Client: A phenylalanine on a strand near the target's N-terminus sits amid the antibody's heavy-chain loops. The target is an IS66 Orf2 like protein from Chitinophaga.

Target sequence: MLSLAGYNFYLYTHHTDMRMGINGLSAIVRNMMDQDPLNRGVSYLFFNGRRTQVKMLAFEGDGHALYHKRLAQGTFGTPVYD

Starting antibody Fv: VH: QVQLVQSGAEVKKPGSSVKVSCKASGGTSGISFSSWVRQAPGQGLEWMGWIFDLIGETNYAQKFQGRVIITADESSNTAYMELNSLKSEDTAVYYCAKQALSKPDPVIPLNHFALDIWGQGTMVTVSS VL: DIVLTQTPLSLPVSLGDQASISCRSSQSLVYSNGNNYIHWYLQKPGQSPKLLIYKVSNRASGVPDRFSGSGSGTDFTLKISRVEAEDLGVYFCSQTSQNLQLTFGAGTKLELK

Backbone model:
């Protein structure tokens, strides 16, 4: 059961290949986002270019959890305003 | 462009509950935070909590912990705030608000946002 | 708990005056990435609050450049270089830096002398 109560959420604003797993996404967190993928209480969000899929990477102390949601129809909205 | 429209005014008795709705229109924001802020007559702004709409995770101000329930229905773009065990001091205007984001570098810390989009407010009056 | 103390609580002005409103935090607002997440809102009578300044000094869309924000750490200032009638109302500072919480100052009423 995934619980992210009390977490901070960081959005990566560039398109992300949804074939990336924990190791690939952790590399983005470290190298592109300048963050530590082992930070407890932080979840990192990644979207594909079409905004049909999201991945969330979180370190839970005993390991990483990866949440992957693919919309059956439509696209995710974006929080970034012009 | 995005507009937040809240449900209408309510008059409640002490000990009851109120549930205020906040519907977003003119865009979609499946990965935004919805905050609730109240203002008693003649008083300042008081943050009650937020919900991360995507996954339904919430964070409440300590003052309201145990009395407030914030939920979101992604399919209807509607957030809800329910306040239980109402007292006369809960008489206030209740606002929903959503984040504004600046032009970002590659990383946006979503929990650290300003509230750019506000609903019109919902007056809740609690009287015996 | 972070407390934001605004001064003054009431600021009487004449149109055309320069105005300055202070917001002081009980704890540093510098987040681990170096940013200060402090914001300013204006609420006119009978209206919802409106965002003016976010993240210390960034003007929200449509906010005139007579509004400016500055500060770091614990001390922050909102300045209006030349007050106009539409600027009257209550100004709130707010922080989102610490404890996954949002905090408001008590407000500063900008009003005509």
């Amino acid at each position: 059961m995934l619980s992210l109560a009390g977490y901070n959420f960081y959005l990566y604003t560039h398109h992300t290949d949804m074939r990336m797993g924990i190791n690939g996404l952790s590399a983005i967190v470290r190298n592109m986002m300048d963050q530590d993928p082992l930070n407890r209480g932080v979840s990192y969000l990644f979207f594909n270019g079409r905004r049909t899929q999201v991945k969330m990477l979180a370190f839970e102390g005993d390991g990483h959890a990866l949440y992957h949601k693919r919309l059956a129809q439509g696209t995710f909205g974006t929080p970034v305003y012009d | 462009q995005v507009q937040l429209v809240q449900s209408g005014a309510e008059v409640k008795k002490p000990g009851s509950s109120v549930k205020v709705s906040c519907k977003a229109s003119g865009g979609t924001s499946g990965i935004s935070f919805s905050s609730w802020v109240r203002q008693a007559p003649g008083q300042g702004l008081e943050w009650m909590g937020w919900i991360f709409d995507l996954i339904g995770e919430t964070n409440y101000a300590q003052k309201f912990q145990g009395r407030v329930i914030i939920t979101a229905d992604e399919s209807s773009n509607t957030a809800y705030m329910e306040l239980n065990s109402l007292k006369s001091e809960d008489t206030a205007v209740y606002y929903c608000a959503k984040q504004a984001l600046s032009k970002p570098d590659p990383v946006i810390p979503l929990n650290h946002f300003a509230l750019d989009i506000w609903g019109q407010g919902t007056m809740v009056t609690v009287s015996s | 708990d972070i407390v934001l103390t605004q001064t003054p609580l009431s600021l009487p002005v004449s149109l055309g005056d320069q105005a300055s409103i202070s917001c002081r935090s009980s704890q540093s607002l510098v987040y681990s990435n170096g940013n200060n997440y402090i914001h300013w809102y204006l609420q006119k009578p009978g209206q919802s609050p409106k965002l003016l300044i976010y993240k210390v000094s960034n003007r929200a869309s449509g906010v005139p450049d007579r509004f400016s924000g500055s500060g770091s750490g614990t001390d922050f200032t909102l300045k209006i270089s030349r007050v106009e009638a539409e600027d009257l109302g209550v100004y709130f500072c707010s922080q989102t830096s610490q404890n996954l919480q949002l905090t408001f100052g008590a407000g500063t009423k900008l009003e005509l002398k």

Consultant: That is target F9, numbering sequentially along each chain. CDR-H1 and CDR-H2 press against it, while CDR-H3 pairs with its strand through backbone hydrogen bonds. All structures and outcomes here are a model's predictions, plausible but not verified by measurement. Each mutant is compared with the parent, the best design so far.

Client: Heavy-chain L101 touches target P79, and heavy-chain P106 hydrogen-bonds through its backbone to target T13. What is the predicted outcome of L101R+P106N?

Consultant: An improvement, so both changes carry forward. The arginine rests on target Y81, while the asparagine keeps the backbone bonds and adds a hydrogen bond to target H14, which proline's side chain cannot make. Either could explain the gain.

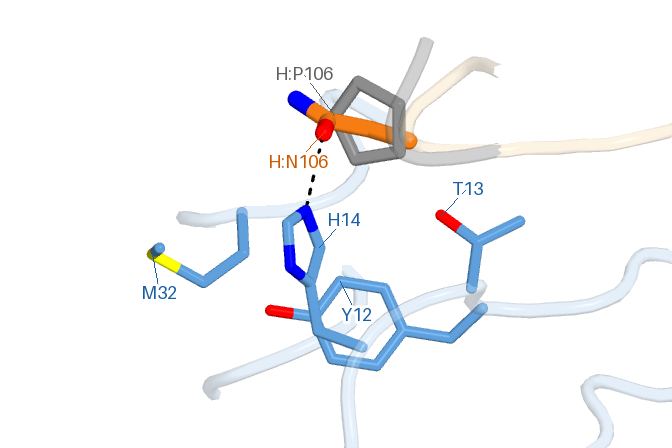
Heavy-chain P106N, old side chain gray and new orange, with target T13 and H14 in blue. The close-ups each come from a single predicted structure, whose polar contacts are dashed; a bond that most other predictions lack is treated as absent in the text.

Client: Heavy-chain D105 bonds to target T13; light-chain N99 and L100 meet target N8 and G6. How does heavy-chain D105N with light-chain N99D+L100M rank?

Consultant: Far below the parent, with no reliable pose predicted. Relocating a negative charge may disturb the polar contacts, but no change is isolated.

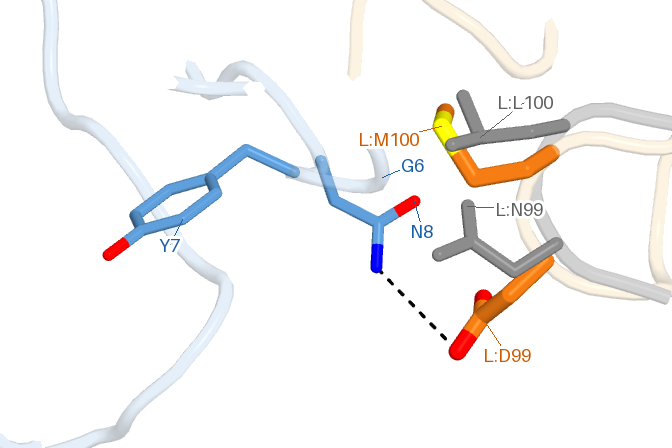
Light-chain N99D+L100M beside target G6, Y7 and N8.

Client: Is heavy-chain L54E+R101M+P109W better, worse or the same? The old residues touch target F76, Y81 and Y10, respectively.

Consultant: Far worse in the model, which finds no convincing complex. Glutamate may resist burial beside a phenylalanine, and tryptophan could crowd the paired strand.

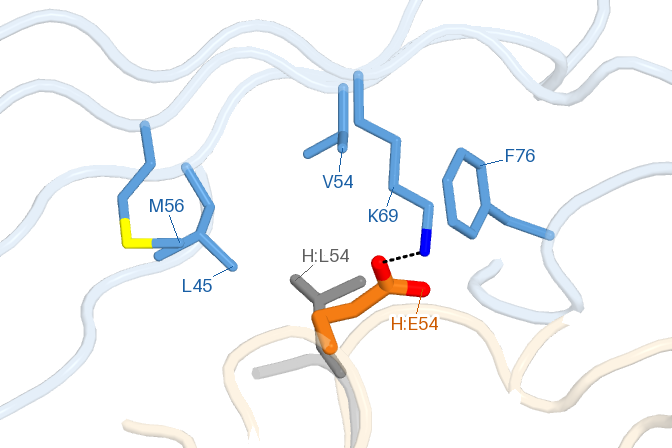
Heavy-chain L54E near target V54, M56 and F76.

Client: Heavy-chain I31 lies against target F47, F76 and P79, and light-chain L100 against target G6. Does heavy-chain I31L with light-chain L100G make the binder less sticky?

Consultant: Yes, much less, by prediction, and its placement is uncertain. One change shifts a branch point and the other removes a side chain; the contacts do not explain so large a loss.

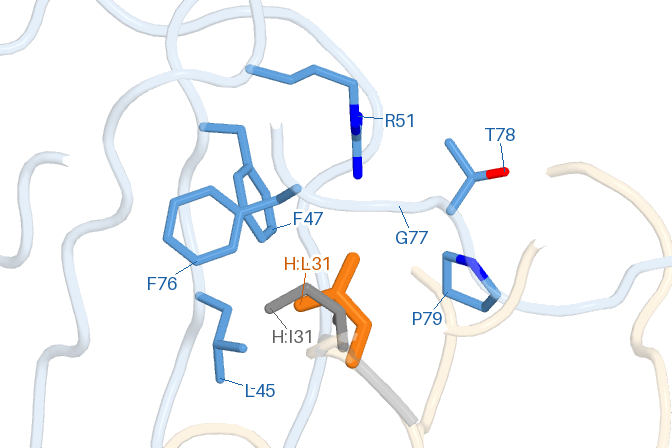
Heavy-chain I31L among target F47, F76 and P79.

Client: Which way does predicted affinity move with heavy-chain I31L+H112L? The isoleucine touches that same patch, and the histidine hydrogen-bonds to target N8.

Consultant: Sharply downward, with no dependable pose. Leucine cannot supply the histidine's bond, but the pairing leaves either change's share unknown.

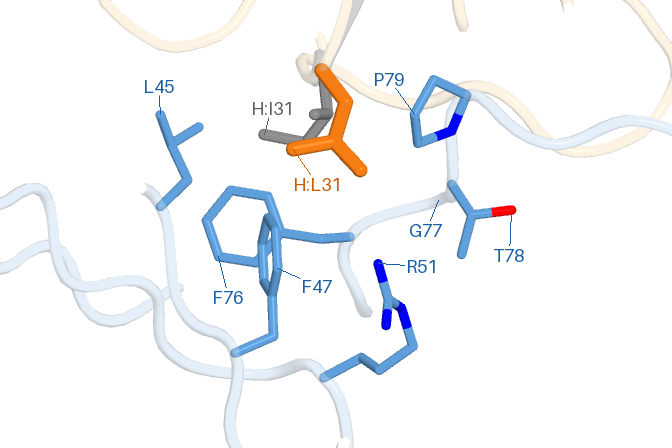
Heavy-chain I31L with target L45, F47 and F76.

Client: Heavy-chain I55 contacts target L4, F9 and M56. Heavy-chain L110 pairs with target F9's backbone and touches F9, L11 and P79. What comes of I55V+L110K?

Consultant: A large reduction in predicted binding, and no settled complex. Lysine probably brings an uncompensated charge into a greasy patch, while valine offers less packing surface.

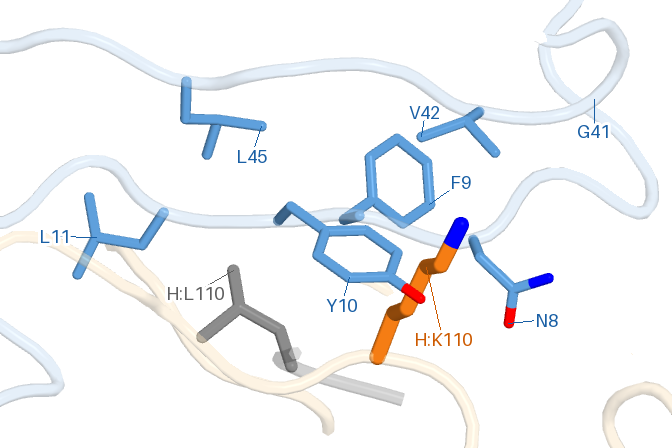
Heavy-chain L110K, laid onto the parent's pose, near target F9 and L11.

Client: Where does heavy-chain S29A+I55W+H112T with light-chain Y31F rank? The serine grazes target T75 to G77, the isoleucine meets target L4, F9 and M56, and the histidine and tyrosine bond to target N8.

Consultant: Far below the parent, without a trustworthy predicted pose. Tryptophan may be too bulky here, and phenylalanine lacks tyrosine's hydrogen-bonding hydroxyl.

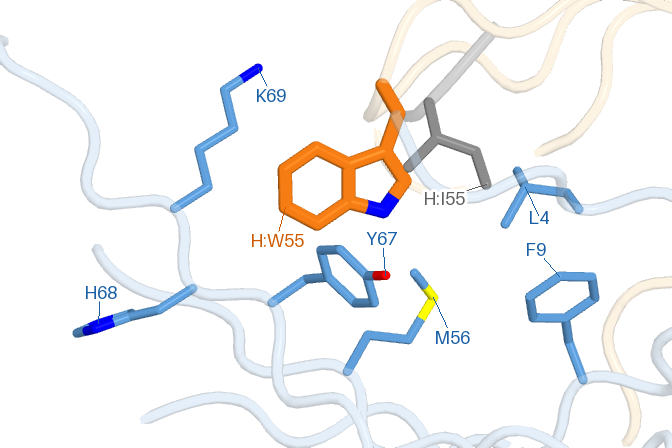
Heavy-chain I55W near target L4, F9, M56 and Y67.

Client: Is heavy-chain I31L+P109I+L110I better or worse? The isoleucine touches target F47, F76 and P79, the proline target Y10, and the leucine target F9, L11 and P79.

Consultant: Far better by prediction, and it becomes the parent. Heavy-chain L31 keeps target F47 and F76, while heavy-chain I109 and I110 keep the strand contacts. Heavy-chain R101 gains a salt bridge to target D82, and heavy-chain F113 reaches target P79. Beta-branched isoleucines favor extended backbones and may steady the pairing, though the credit belongs to the combination.

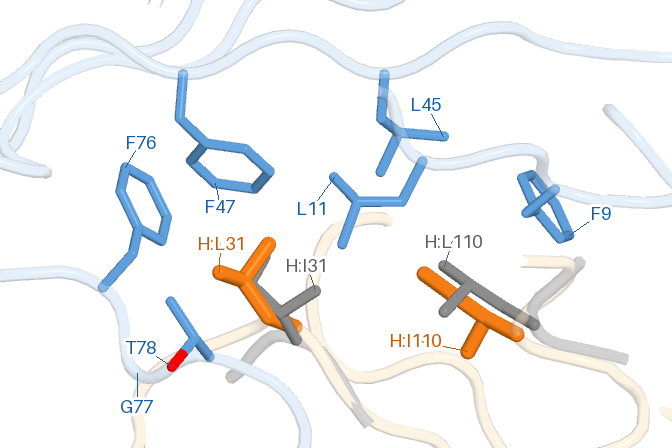
Heavy-chain I31L+L110I with target F9, L11, F47 and F76.

Client: Heavy-chain I55 touches target L4, F9, M56 and Y67; heavy-chain R101, target V80 and D82; heavy-chain I109, target Y10. Light-chain R59 skims target D82. Is heavy-chain I55A+R101T+I109T with light-chain R59P less sticky?

Consultant: Yes, far less in the model, with no clear placement. Giving up hydrophobic bulk and the salt bridge together is a likely cause.

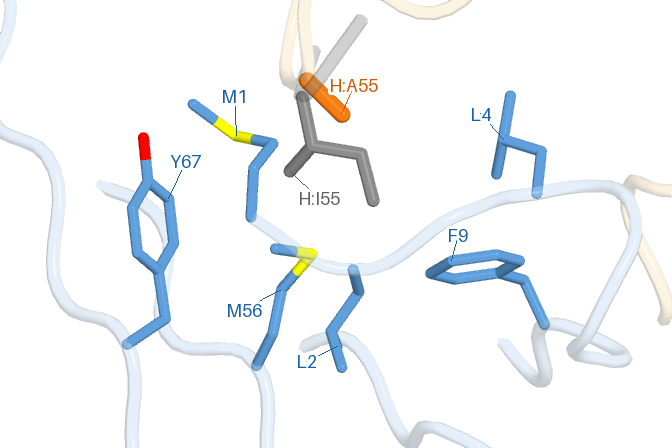
Heavy-chain I55A near target L4, F9, M56 and Y67.

Client: Where does affinity go with heavy-chain G27Q+I109V+N111L? The glycine has no regular partner, the isoleucine touches target Y10, and the asparagine bonds to the backbone of target Y7 and F9.

Consultant: Steeply downward by prediction, leaving the pose unresolved. Leucine's side chain cannot make the asparagine's bonds, which plausibly loosens the strand.

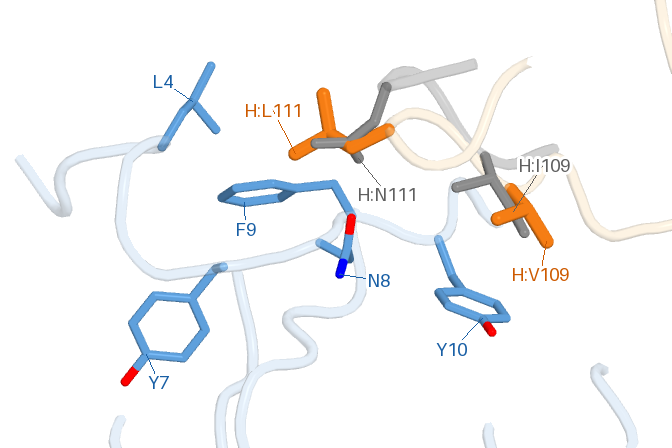
Heavy-chain I109V+N111L along target Y7 to Y10.

Client: Heavy-chain S29 grazes target T75 to G77, heavy-chain I109 touches target Y10, and light-chain S61 skims target D82. What follows from heavy-chain S29H+I109M with light-chain S61L?

Consultant: A large predicted reduction. The histidine engages target L71, F76 and G77, and the methionine target N8 and Y10, but backbone bonds to target A5 and V80 disappear elsewhere. The new contacts may pull the loops out of alignment.

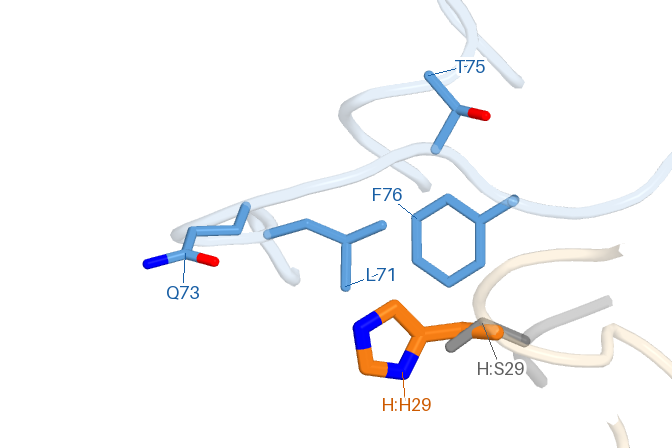
Heavy-chain S29H near target L71, T75 and F76.

Client: How does heavy-chain N111R+H112L rank? The asparagine holds the backbone of target Y7 and F9, while the histidine now only brushes target N8.

Consultant: Far below the parent, with no credible computed pose. Arginine is probably too long to reproduce the asparagine's close bonds.

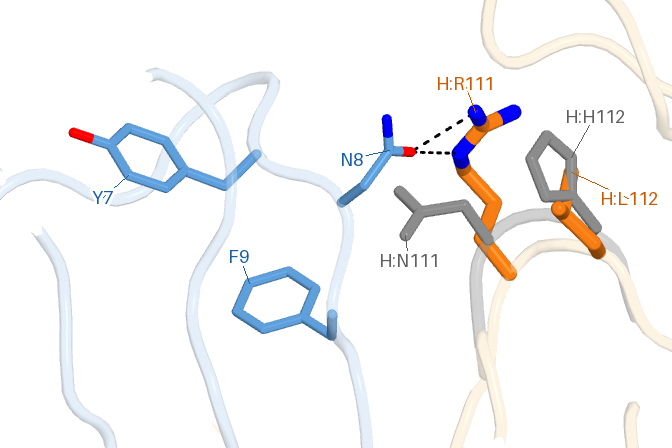
Heavy-chain N111R+H112L beside target Y7, N8 and F9.

Client: Is heavy-chain E57G+H112L+F113T with light-chain L100G better or worse? The glutamate bonds to the backbone of target L4 and A5; the others meet target N8, P79 and G6, respectively.

Consultant: Better, the model says, and all four carry forward. The new residues make little or no contact, but heavy-chain W50 now reaches target L4 and F9, and heavy-chain L31 target V54. Smaller side chains may let the surfaces settle differently. Heavy-chain H112L and light-chain L100G both appear in earlier losing mutants, so a combination's loss need not condemn each member.

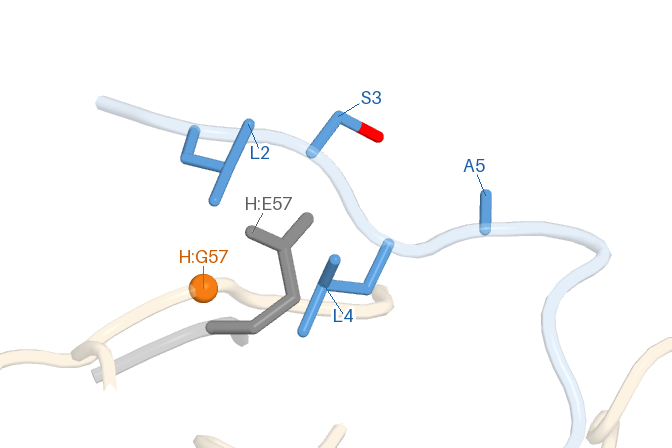
Heavy-chain E57G beside target L2 to A5.

Client: Heavy-chain T28 rests on target G77, and heavy-chain K103 brushes target Y81. Is T28Y+K103L less sticky?

Consultant: Yes, much less, as modelled. Neither replacement keeps a lasting contact, and heavy-chain I55 and T58 lose contacts with target L2. That suggests a wider shift, which the local contacts do not explain.

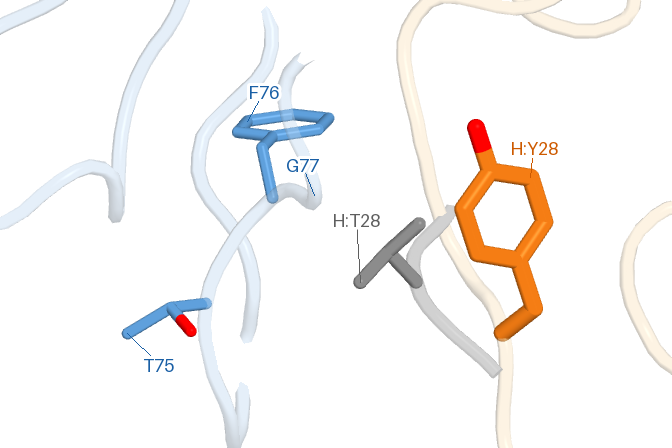
Heavy-chain T28Y near target T75, F76 and G77.

Client: Heavy-chain R101 lies along target P79 to Y81 and bridges to D82; heavy-chain D105 bonds to target T13. Which way does R101F+D105N move predicted affinity?

Consultant: Far downward. The asparagine keeps the backbone bond, but the phenylalanine touches only target P79 and V80. The missing salt bridge is a plausible cause, although D105N, also present in an earlier loss, may contribute.

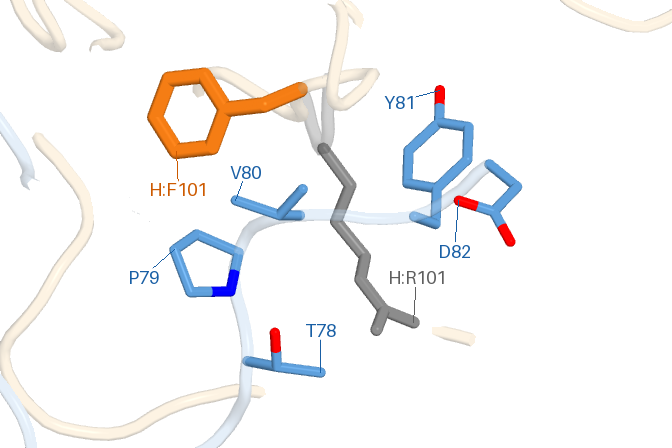
Heavy-chain R101F along target P79 to D82.

Client: What is the outcome of heavy-chain L31I+R101A with light-chain N99K? The leucine touches target V54 and F76, the arginine spans target P79 to D82, and the asparagine grazes target G6.

Consultant: A reduction in predicted binding. The isoleucine meets target F76 and P79, the alanine bonds backbone to backbone with target P79, and the lysine finds no stable partner. Losing the salt bridge, and heavy-chain W50's contact with target F9, may account for it.

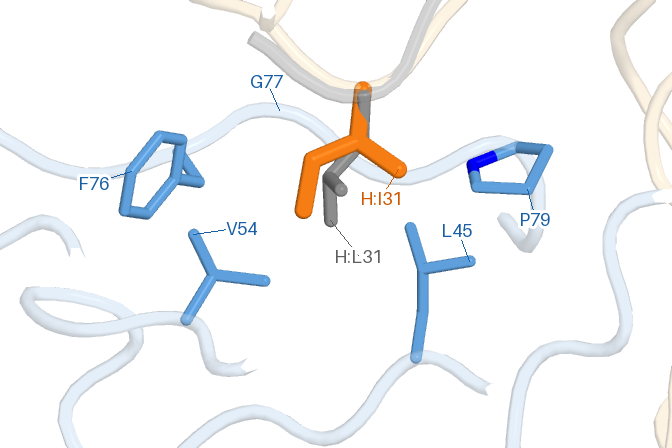
Heavy-chain L31I among target V54, F76 and P79.

Client: Heavy-chain N59 touches target A5, heavy-chain N111 bonds to target Y7, N8 and F9, and light-chain N99 grazes target G6. Where does heavy-chain N59H+N111H with light-chain N99V rank?

Consultant: Far below the parent in predicted binding. Heavy-chain H111 and light-chain V99 touch target N8, and heavy-chain H59 skims target G6, but the asparagine's strand bonds vanish and packing on target L2 and L4 thins. A histidine ring apparently cannot match the amide's geometry.

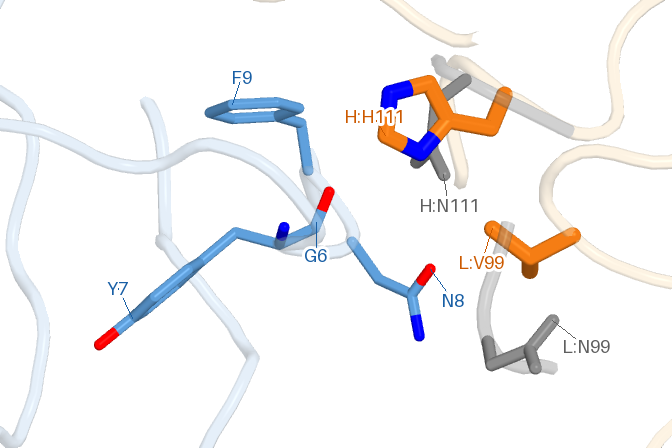
Heavy-chain N111H and light-chain N99V beside target G6 to F9.

Client: Which design comes out best overall?

Consultant: The one carrying heavy-chain I31L+E57G+L101R+P106N+P109I+L110I+H112L+F113T and light-chain L100G. It is predicted to bind far better than the start, with a confidently modelled interface.

Its sequence: VH: QVQLVQSGAEVKKPGSSVKVSCKASGGTSGLSFSSWVRQAPGQGLEWMGWIFDLIGGTNYAQKFQGRVIITADESSNTAYMELNSLKSEDTAVYYCAKQARSKPDNVIIINLTALDIWGQGTMVTVSS VL: DIVLTQTPLSLPVSLGDQASISCRSSQSLVYSNGNNYIHWYLQKPGQSPKLLIYKVSNRASGVPDRFSGSGSGTDFTLKISRVEAEDLGVYFCSQTSQNGQLTFGAGTKLELK

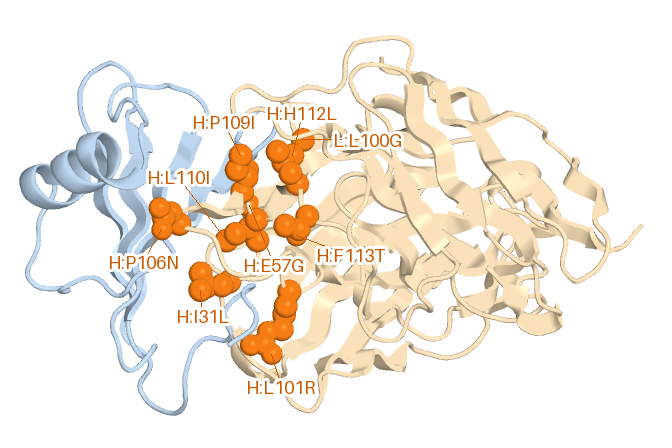
The whole final complex, target pale blue and binder pale orange, with side chains that differ from the start as orange spheres.

Client: What does this target want from a binder?

Consultant: The predictions favor an extended CDR-H3 paired with target F9, L11 and T13. Isoleucines suit heavy-chain 109 and 110, flanked by asparagines at 106, for target H14, and 111, for target Y7 to F9. They also favor hydrophobic side chains at heavy-chain 31, 33, 50, 52, 54 and 55, covering the surface around target L4, F9 and F76, and arginine at heavy-chain 101, reaching target D82.

They disfavor charge at heavy-chain 54 or 110, resizing heavy-chain I55, and replacing heavy-chain R101 or N111. Every mutant combines changes, so these preferences for individual positions remain inferences.